The target is sulfurtransferase complex subunit TusB from Methanothrix.

Target sequence: MINSDLRVQETESRNAEDSKRHIFLLTKPPGSERTKLCLRLVERTEDAVLYLAGDGVFNLLGDSLDVLAATMQSPVRIYACREDMQARGVKSAGKATVLDDFYDRMVADMMDERNKAYSF

Starting antibody Fv, numbered sequentially along each chain: VH: QVQLVQSGAEVKKPGASVKVSCKASGYNITDYPTNWMRQAPGQGLEWMGWILPKAGKTTYADKFQGRVTFTLDTSISTAYMELSRLRSDDTAVYYCARFSEENKYLPNLVIWGQGTLVTVSS VL: DVVMTQSPLSLPVTLGQPASISCRSSQSFLRSNGNTYLHWYLQKPGQSPQLLIYEVSNRASGVPDRFSGSGSGTDFTLKISRVEAEDVGVYYCMQARKFPFTFGQGTKLEIK

Here is the predicted structure of the unmutated complex.
């Protein structure tokens, strides 16, 4: 009873204040199973932010993000690391906000207790 | 220069349809969603929906579902909005608009067409 | 649908004086971290709307610094520190966090 009631109270409190932002870090290229899983989760998530780092910036090429935009539940903010893009010769083509302070912003979002973070 | 140029004013009778064009220049229309809004005389702005190019997905605000259709003709860089079964309260200026270049899928409507007045009267 | 409610709907102001426009959302935006999709537009007489403030507090290119935006949760404010004649028009807030995107009713700013 005591532990059960405590979990119920925490759940109800979390649900009453529950619009957590969901922070997705994607480091894998298009075609990776981790990428497919990540984008499928993002498309079903309200209030999502997607960070593209490492080989994840290759998702700016091709249609993967255009498909996401067609299937998403609400607008998704997409950030890409300028340094990682430059290292790979990738341009955003207007599909993401390109950041010079990418890792600082990503860490701040992932460390914010109001957020839930997922790495791929 | 990035621009959206719309077709000219139209006068229609109740029960008819209207098709407004929105020609994009300075960018590839398939790279950005095209949004449609309207504004009745003396009234506020109302988002009607958008068309997402490559997936062909169209989102309509519930109020317009069943009467409005968005299409694209990529060969001439033009988006279209067709509204059917017109009523007098469909009299409005209709706008197309696009998001900023930095965030093609994030909704800060930066580029607006000049507007197209559609008058529905008997 | 998220309902955006502006106040006042009519705002007569003396030149050089400050003005303040309120926008209230029927649903919380949860955060005031600059990622809130709450925008402000000005529609001058006879013109298309133009973006003034994006994401609560960021001025669009070319917008004078006498315009500022603030707010969080359900309550947002556009301020003009010193109203000028060119500021006449209708101001709209817009939420773009959830479909359908929705606008406030508009606030008509006029010079007394």
């Amino acid at each position: 009873m005591i532990n059960s009631d405590l979990r119920v109270q925490e759940t109800e409190s979390r649900n009453a204040e529950d619009s957590k932002r969901h922070i997705f870090l994607l480091t894998k290229p298009p075609g990776s199973e981790r990428t497919k899983l990540c984008l499928r989760l993002v498309e079903r998530t309200e209030d999502a932010v997607l960070y593209l780092a490492g080989d994840g910036v290759f998702n700016l090429l091709g249609d993967s993000l255009d498909v996401l935009a067609a299937t998403m539940q609400s607008p998704v903010r997409i950030y890409a690391c300028r340094e990682d893009m430059q290292a790979r010769g990738v341009k955003s083509a207007g599909k993401a906000t390109v950041l010079d302070d990418f890792y600082d912003r990503m860490v701040a979002d992932m460390m914010d207790e109001r957020n839930k973070a997922y790495s791929f | 220069q990035v621009q959206l140029v719309q077709s000219g004013a139209e006068v229609k009778k109740p029960g008819a349809s209207v098709k407004v064009s929105c020609k994009a220049s300075g960018y590839n229309i398939t790279d950005y969603p095209t949004n449609w809004m309207r504004q009745a005389p003396g009234q506020g702005l109302e988002w009607m929906g958008w068309i997402l190019p490559k997936a062909g997905k169209t989102t309509y605000a519930d109020k317009f579902q069943g009467r409005v259709t968005f299409t694209l003709d990529t060969s001439i860089s033009t988006a279209y909005m067709e509204l059917s079964r017109l009523r007098s309260d469909d009299t409005a200026v209709y706008y197309c608009a696009r998001f900023s270049e930095e965030n093609k899928y994030l909704p800060n409507l930066v580029i607006w067409g000049q507007g197209t007045l559609v008058t529905v009267s008997s | 649908d998220v309902v955006m409610t502006q106040s006042p709907l009519s705002l007569p102001v003396t030149l050089g004086q400050p003005a303040s426009i309120s926008c209230r959302s029927s649903q919380s935006f949860l955060r005031s971290n600059g990622n809130t999709y709450l925008h402000w537009y000005l529609q001058k007489p006879g013109q298309s709307p133009q973006l003034l403030i994006y994401e609560v507090s960021n001025r669009a290119s070319g917008v004078p610094d006498r315009f500022s935006g603030s707010g969080s949760g359900t309550d947002f404010t556009l301020k003009i520190s010193r109203v000028e004649a060119e500021d006449v028009g209708v101001y709209y807030c817009m939420q773009a966090r959830k479909f359908p995107f929705t606008f406030g009713q508009g606030t008509k700013l006029e010079i007394k």

Every structure and outcome here is computed rather than measured, so all statements about binding are predictions.

## Mutant 1: H:Y105N and L:R31L

What happens when H:Y105N in the heavy chain is paired with L:R31L in the light chain? Among target residues, which carry no prefix, H:Y105 hydrogen-bonds to D66 and rests against D66 and A69. L:R31 forms a salt bridge with D47, touches K20 and R21, and hydrogen-bonds to N115 and the backbones of S19 and R114.

The mutant is far inferior by the score to the starting design, which remains the reference. No reliable binding pose emerges. Losing the ring and the arginine's polar bonds may both matter, but their effects cannot be separated.

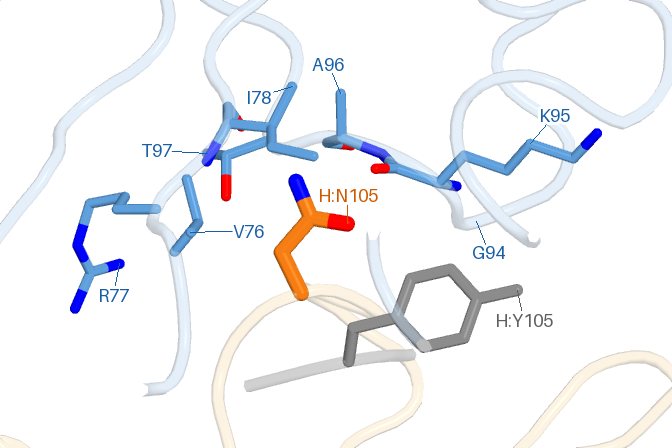
H:Y105N is overlaid on the earlier pose near R77, G94 and K95, with the old side chain gray, the new one orange and target residues blue. The close-ups each come from a single predicted structure, whose polar contacts are dashed; the text goes by what most predictions agree on, which may be fewer bonds.

## Mutant 2: H:N103L and L:N33E

How do H:N103L and L:N33E affect two lightly engaged positions? H:N103 only grazes I78, G94, A96 and T97, while L:N33 just reaches R21.

The modelled interface improves, and this mutant becomes the reference. H:L103 lies against A96 and T97. L:E33 gains a salt bridge with R114 and a backbone hydrogen bond to R21, although it sits near the similarly charged D18. Added nonpolar contact, charge pairing or both could explain the gain.

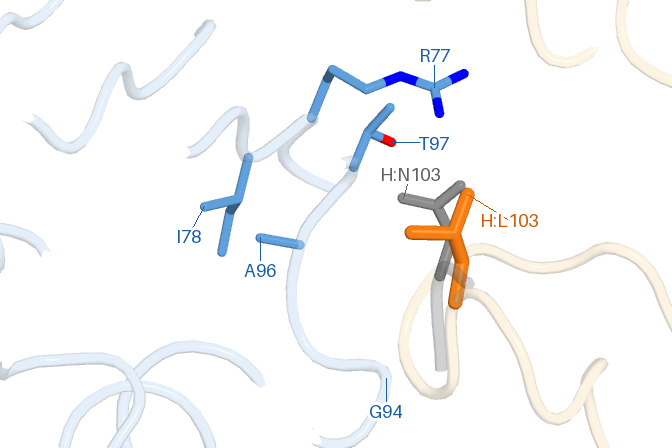
H:N103L is shown with G94, A96 and T97.

## Mutant 3: L:R31K

What does exchanging one positive side chain for another in L:R31K do? In the reference, L:R31 touches D18 and R21 and hydrogen-bonds to N115, close to the positive charges of R21 and R114.

This mutant is inferior by the score and is not kept. The lysine contacts only S19, and L:N35 loses its hydrogen bond to the A48 backbone. Arginine's reach and branched hydrogen-bonding group seem to matter beyond its charge.

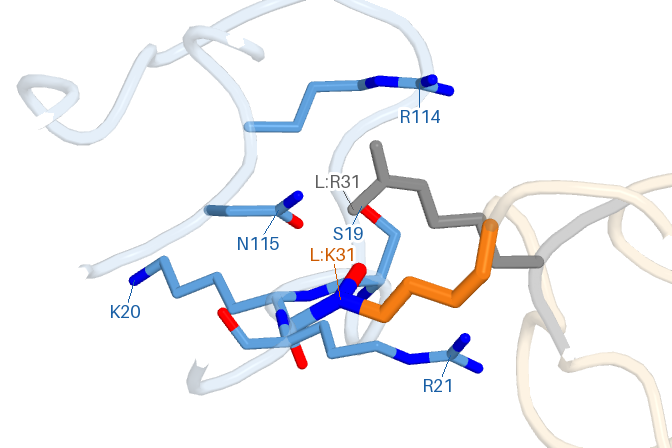
L:R31K appears near S19, R21 and N115, with the old binder overlaid on the new pose.

## Mutant 4: L:R97Y

How does the aromatic substitution L:R97Y fare? L:R97 lies against D47, forms a salt bridge with it and hydrogen-bonds to S74.

The modelled interface deteriorates sharply, so the reference stands. The antibody cannot be placed with confidence. A likely cause is that neutral tyrosine cannot supply the charge pairing this acidic spot offers.

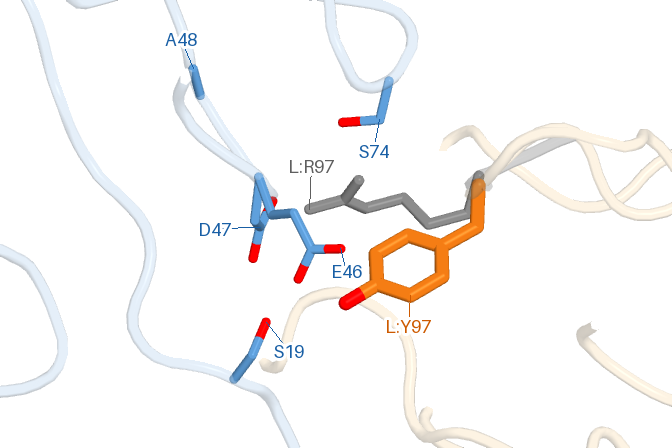
L:R97Y is overlaid on the earlier pose beside E46, D47 and S74.

## Mutant 5: L:Y37L and L:R97I

What follows from two aliphatic replacements, L:Y37L and L:R97I? L:Y37 touches P75 and hydrogen-bonds to the R77 backbone, while L:R97 engages D47 and S74.

By the score, the pair is far inferior and is dropped. There is no dependable pose to inspect. Neither new side chain can form hydrogen bonds or salt bridges, which plausibly explains the result without showing which loss costs more.

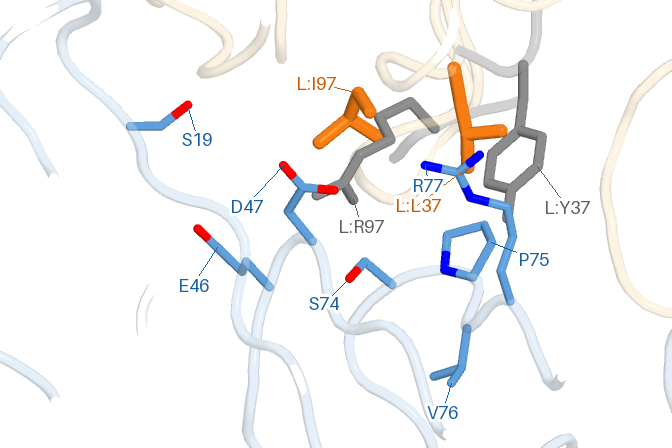
L:Y37L and L:R97I are shown with D47, S74, P75 and R77.

## Mutant 6: L:E33W and L:K98M

What if L:E33W and L:K98M make two charged positions hydrophobic? L:E33 pairs with R114 and makes a backbone hydrogen bond to R21, and L:K98 forms a salt bridge with E46.

The modelled interface deteriorates greatly, and neither mutation is kept. The prediction settles on no trustworthy pose. Removing the salt bridges is a probable reason, and tryptophan's bulk may add to it.

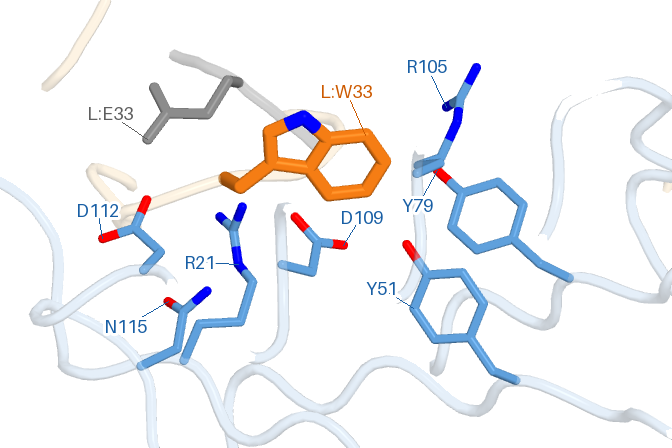
L:E33W is overlaid on the earlier pose near R21, D112 and N115.

## Mutant 7: H:K104I and L:F99Y

How does the design respond to H:K104I with L:F99Y? H:K104 hydrogen-bonds to the A93 backbone and rests on G94, with which it shares a backbone-to-backbone hydrogen bond. L:F99 covers Q73, S74 and P75.

The mutant is superior by the score, and both mutations enter the reference. H:I104 keeps the G94 contacts but not the bond to A93, and L:Y99 covers the same residues as before. L:N35 loses its bond to A48. These contacts do not explain the gain.

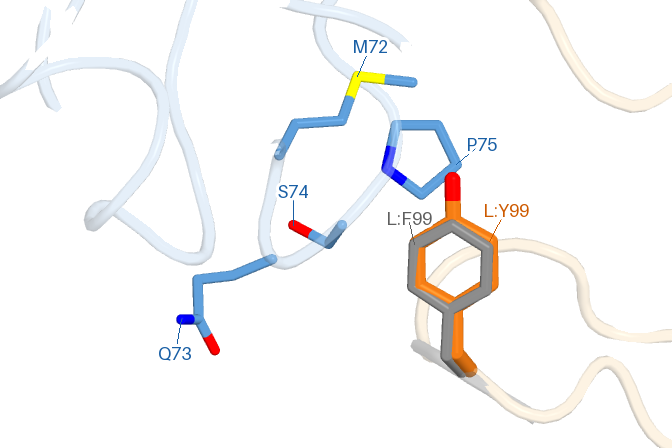
L:F99Y is shown beside Q73, S74 and P75.

## Mutant 8: L:K98E and L:Y99I

What is the effect of L:K98E together with L:Y99I? L:K98 pairs with E46, and the ring of L:Y99 spans Q73, S74 and P75.

The result is far inferior by the score, leaving the reference in place. No convincing pose is found. Glutamate would be expected to repel E46, and isoleucine may cover the loop less well than a flat ring, but neither mutation is tested alone.

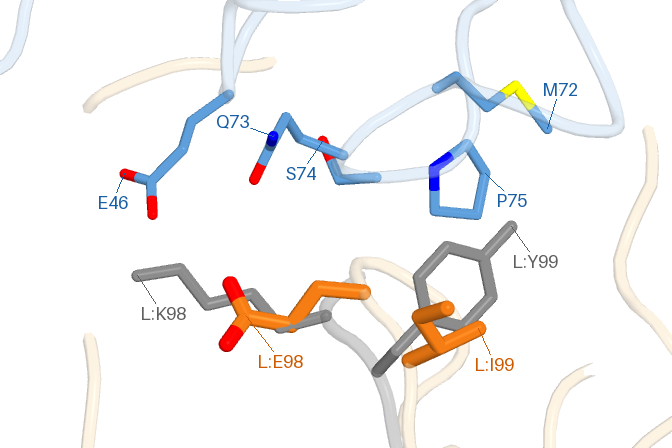
L:K98E and L:Y99I are overlaid on the earlier pose near E46, Q73, S74 and P75.

## Mutant 9: H:A55G and L:F29M

What comes of combining H:A55G with L:F29M? H:A55 brushes D66, V67 and A70, while L:F29 sits against S19.

The modelled interface deteriorates markedly, and the pair is set aside. The pose shifts: H:G55 grazes D63, L:M29 has no steady target contact, H:L52 meets D66, and H:K54 reaches G62 and D63. H:L103 loses its packing against A96, as does H:Y105 against D66, and the H:I104 backbone bond to G94 breaks. Glycine's flexibility or the missing ring may change how the loops are held.

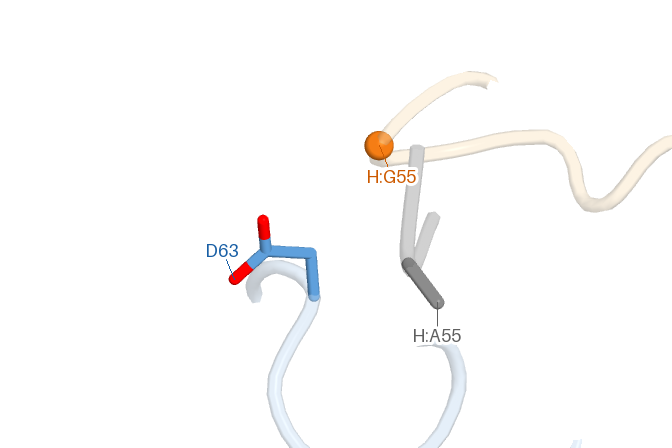
H:A55G appears near D63, with the old binder overlaid on the new pose.

## Mutant 10: L:R97P

How does proline behave in L:R97P? The arginine currently rests against D47 and forms a salt bridge with it.

Far inferior by the score, this mutant is not carried forward. L:P97 makes a backbone hydrogen bond to S74, but the salt bridge is gone. L:E33 and L:G34 lose their backbone bonds to R21, and L:F101 leaves P75. Tyrosine, isoleucine and proline all lack positive charge, suggesting a shared cause at this position.

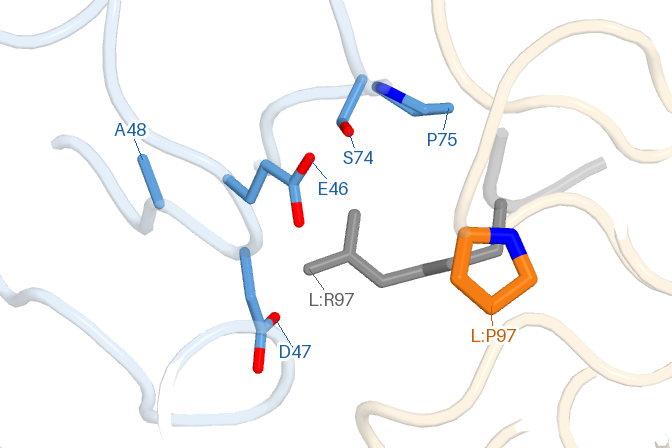
L:R97P is shown with E46, D47 and S74.

## Mutant 11: L:F101L

What does the smaller side chain of L:F101L bring? In the reference, the L:F101 ring touches P75.

The modelled interface improves, making this the new reference. Leucine itself has no steady target contact. Elsewhere, L:L30 gains contact with D47 and L:R31 with R114, while L:R97 switches its salt bridge from D47 to E46. Packing of H:L103 against T97 and of L:Y99 against Q73 is lost. The benefit may be indirect, with less bulk letting the loops settle differently.

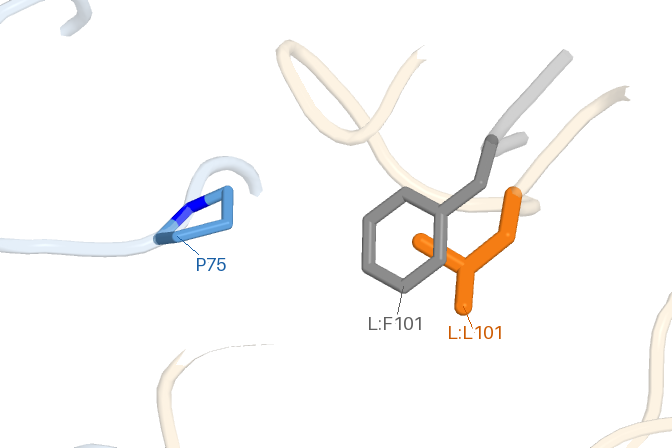
L:F101L is shown with P75.

## Mutant 12: H:L52V

What changes when H:L52V shortens a hydrophobic side chain? H:L52 rests on A69 and A70 in a target helix.

Valine is superior by the score and joins the reference. It retains only the A70 contact, while nearby H:A55 now presses against V67. The shorter side chain may allow this loop to fit the helix more closely.

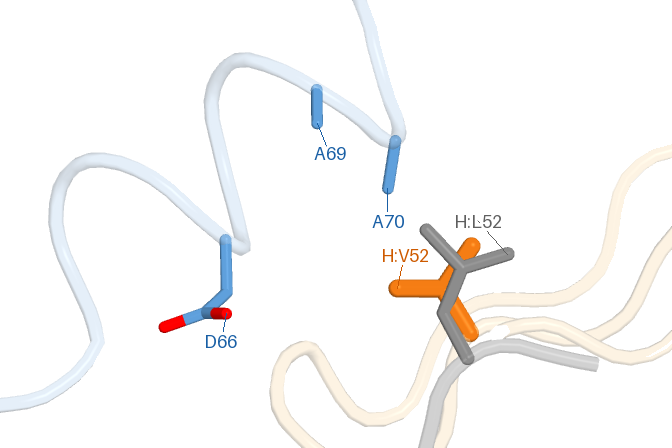
H:L52V is shown beside D66, A69 and A70.

## Mutant 13: H:L103P and L:Y37F

Where do H:L103P and L:Y37F take the design? H:L103 touches A96, and L:Y37 lies against P75 and R77.

The score is essentially unchanged, and the reference is retained. H:P103 only skims G94 and T97, while L:F37 keeps the ring's contacts. H:I104 gains contact with K95, and L:L30 loses its backbone bond to S19. The leucine and the tyrosine hydroxyl both seem dispensable here, though opposing effects could cancel.

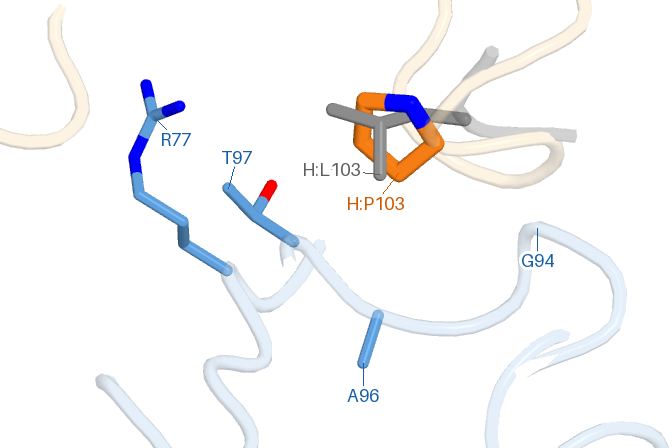
H:L103P is shown with G94, A96 and T97.

## Mutant 14: L:A96R

What happens when L:A96R introduces a long, charged side chain? L:A96 makes only glancing contact with P75.

The modelled interface deteriorates, so alanine stays. L:R96 sits against P75 and L:Y37 gains a hydrogen bond to R77, but L:L30 loses both its packing and its backbone bond with S19. The arginine finds no salt bridge to the target, and its bulk may disturb the fit elsewhere.

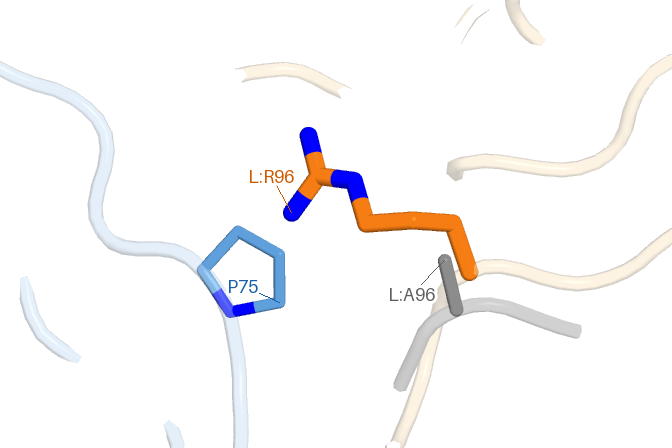
L:A96R is shown with P75.

## The resulting design

The best design is mutant 12, which carries H:L52V, H:N103L, H:K104I, L:N33E, L:F99Y and L:F101L. It is far superior to the start by the score, and its interface is predicted with confidence.

Final sequence: VH: QVQLVQSGAEVKKPGASVKVSCKASGYNITDYPTNWMRQAPGQGLEWMGWIVPKAGKTTYADKFQGRVTFTLDTSISTAYMELSRLRSDDTAVYYCARFSEELIYLPNLVIWGQGTLVTVSS VL: DVVMTQSPLSLPVTLGQPASISCRSSQSFLRSEGNTYLHWYLQKPGQSPQLLIYEVSNRASGVPDRFSGSGSGTDFTLKISRVEAEDVGVYYCMQARKYPLTFGQGTKLEIK

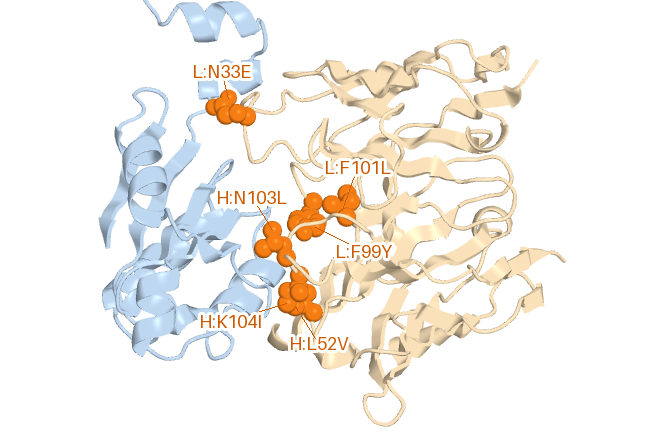
The whole final complex shows the target in pale blue and the binder in pale orange, with side chains that differ from the start as orange spheres.

## What TusB wants from a binder

The predictions favor matching the target's local charges: L:R97 and L:K98 by the acidic E46 and D47 patch, L:E33 opposite R114, and the untested L:E55 opposite R77. Single mutations give the clearest support to L:R97 and to L:R31, which hydrogen-bonds to N115 where lysine does not.

Around P75, the models favor aromatic rings at L:Y37 and L:Y99, though that evidence comes from paired mutations. In the heavy chain, H:I104 holds G94 through a backbone bond, and H:Y105 offers a ring and a hydrogen bond to the helix at D66 and A69. Smaller hydrophobic side chains are preferred at H:V52 and L:L101, even at the cost of a direct contact.

The predictions argue against neutralizing or reversing the paired charges, replacing the rings at L:Y37, L:Y99 or H:Y105 with nonaromatic side chains, putting arginine at L:A96, or combining H:A55G with L:F29M.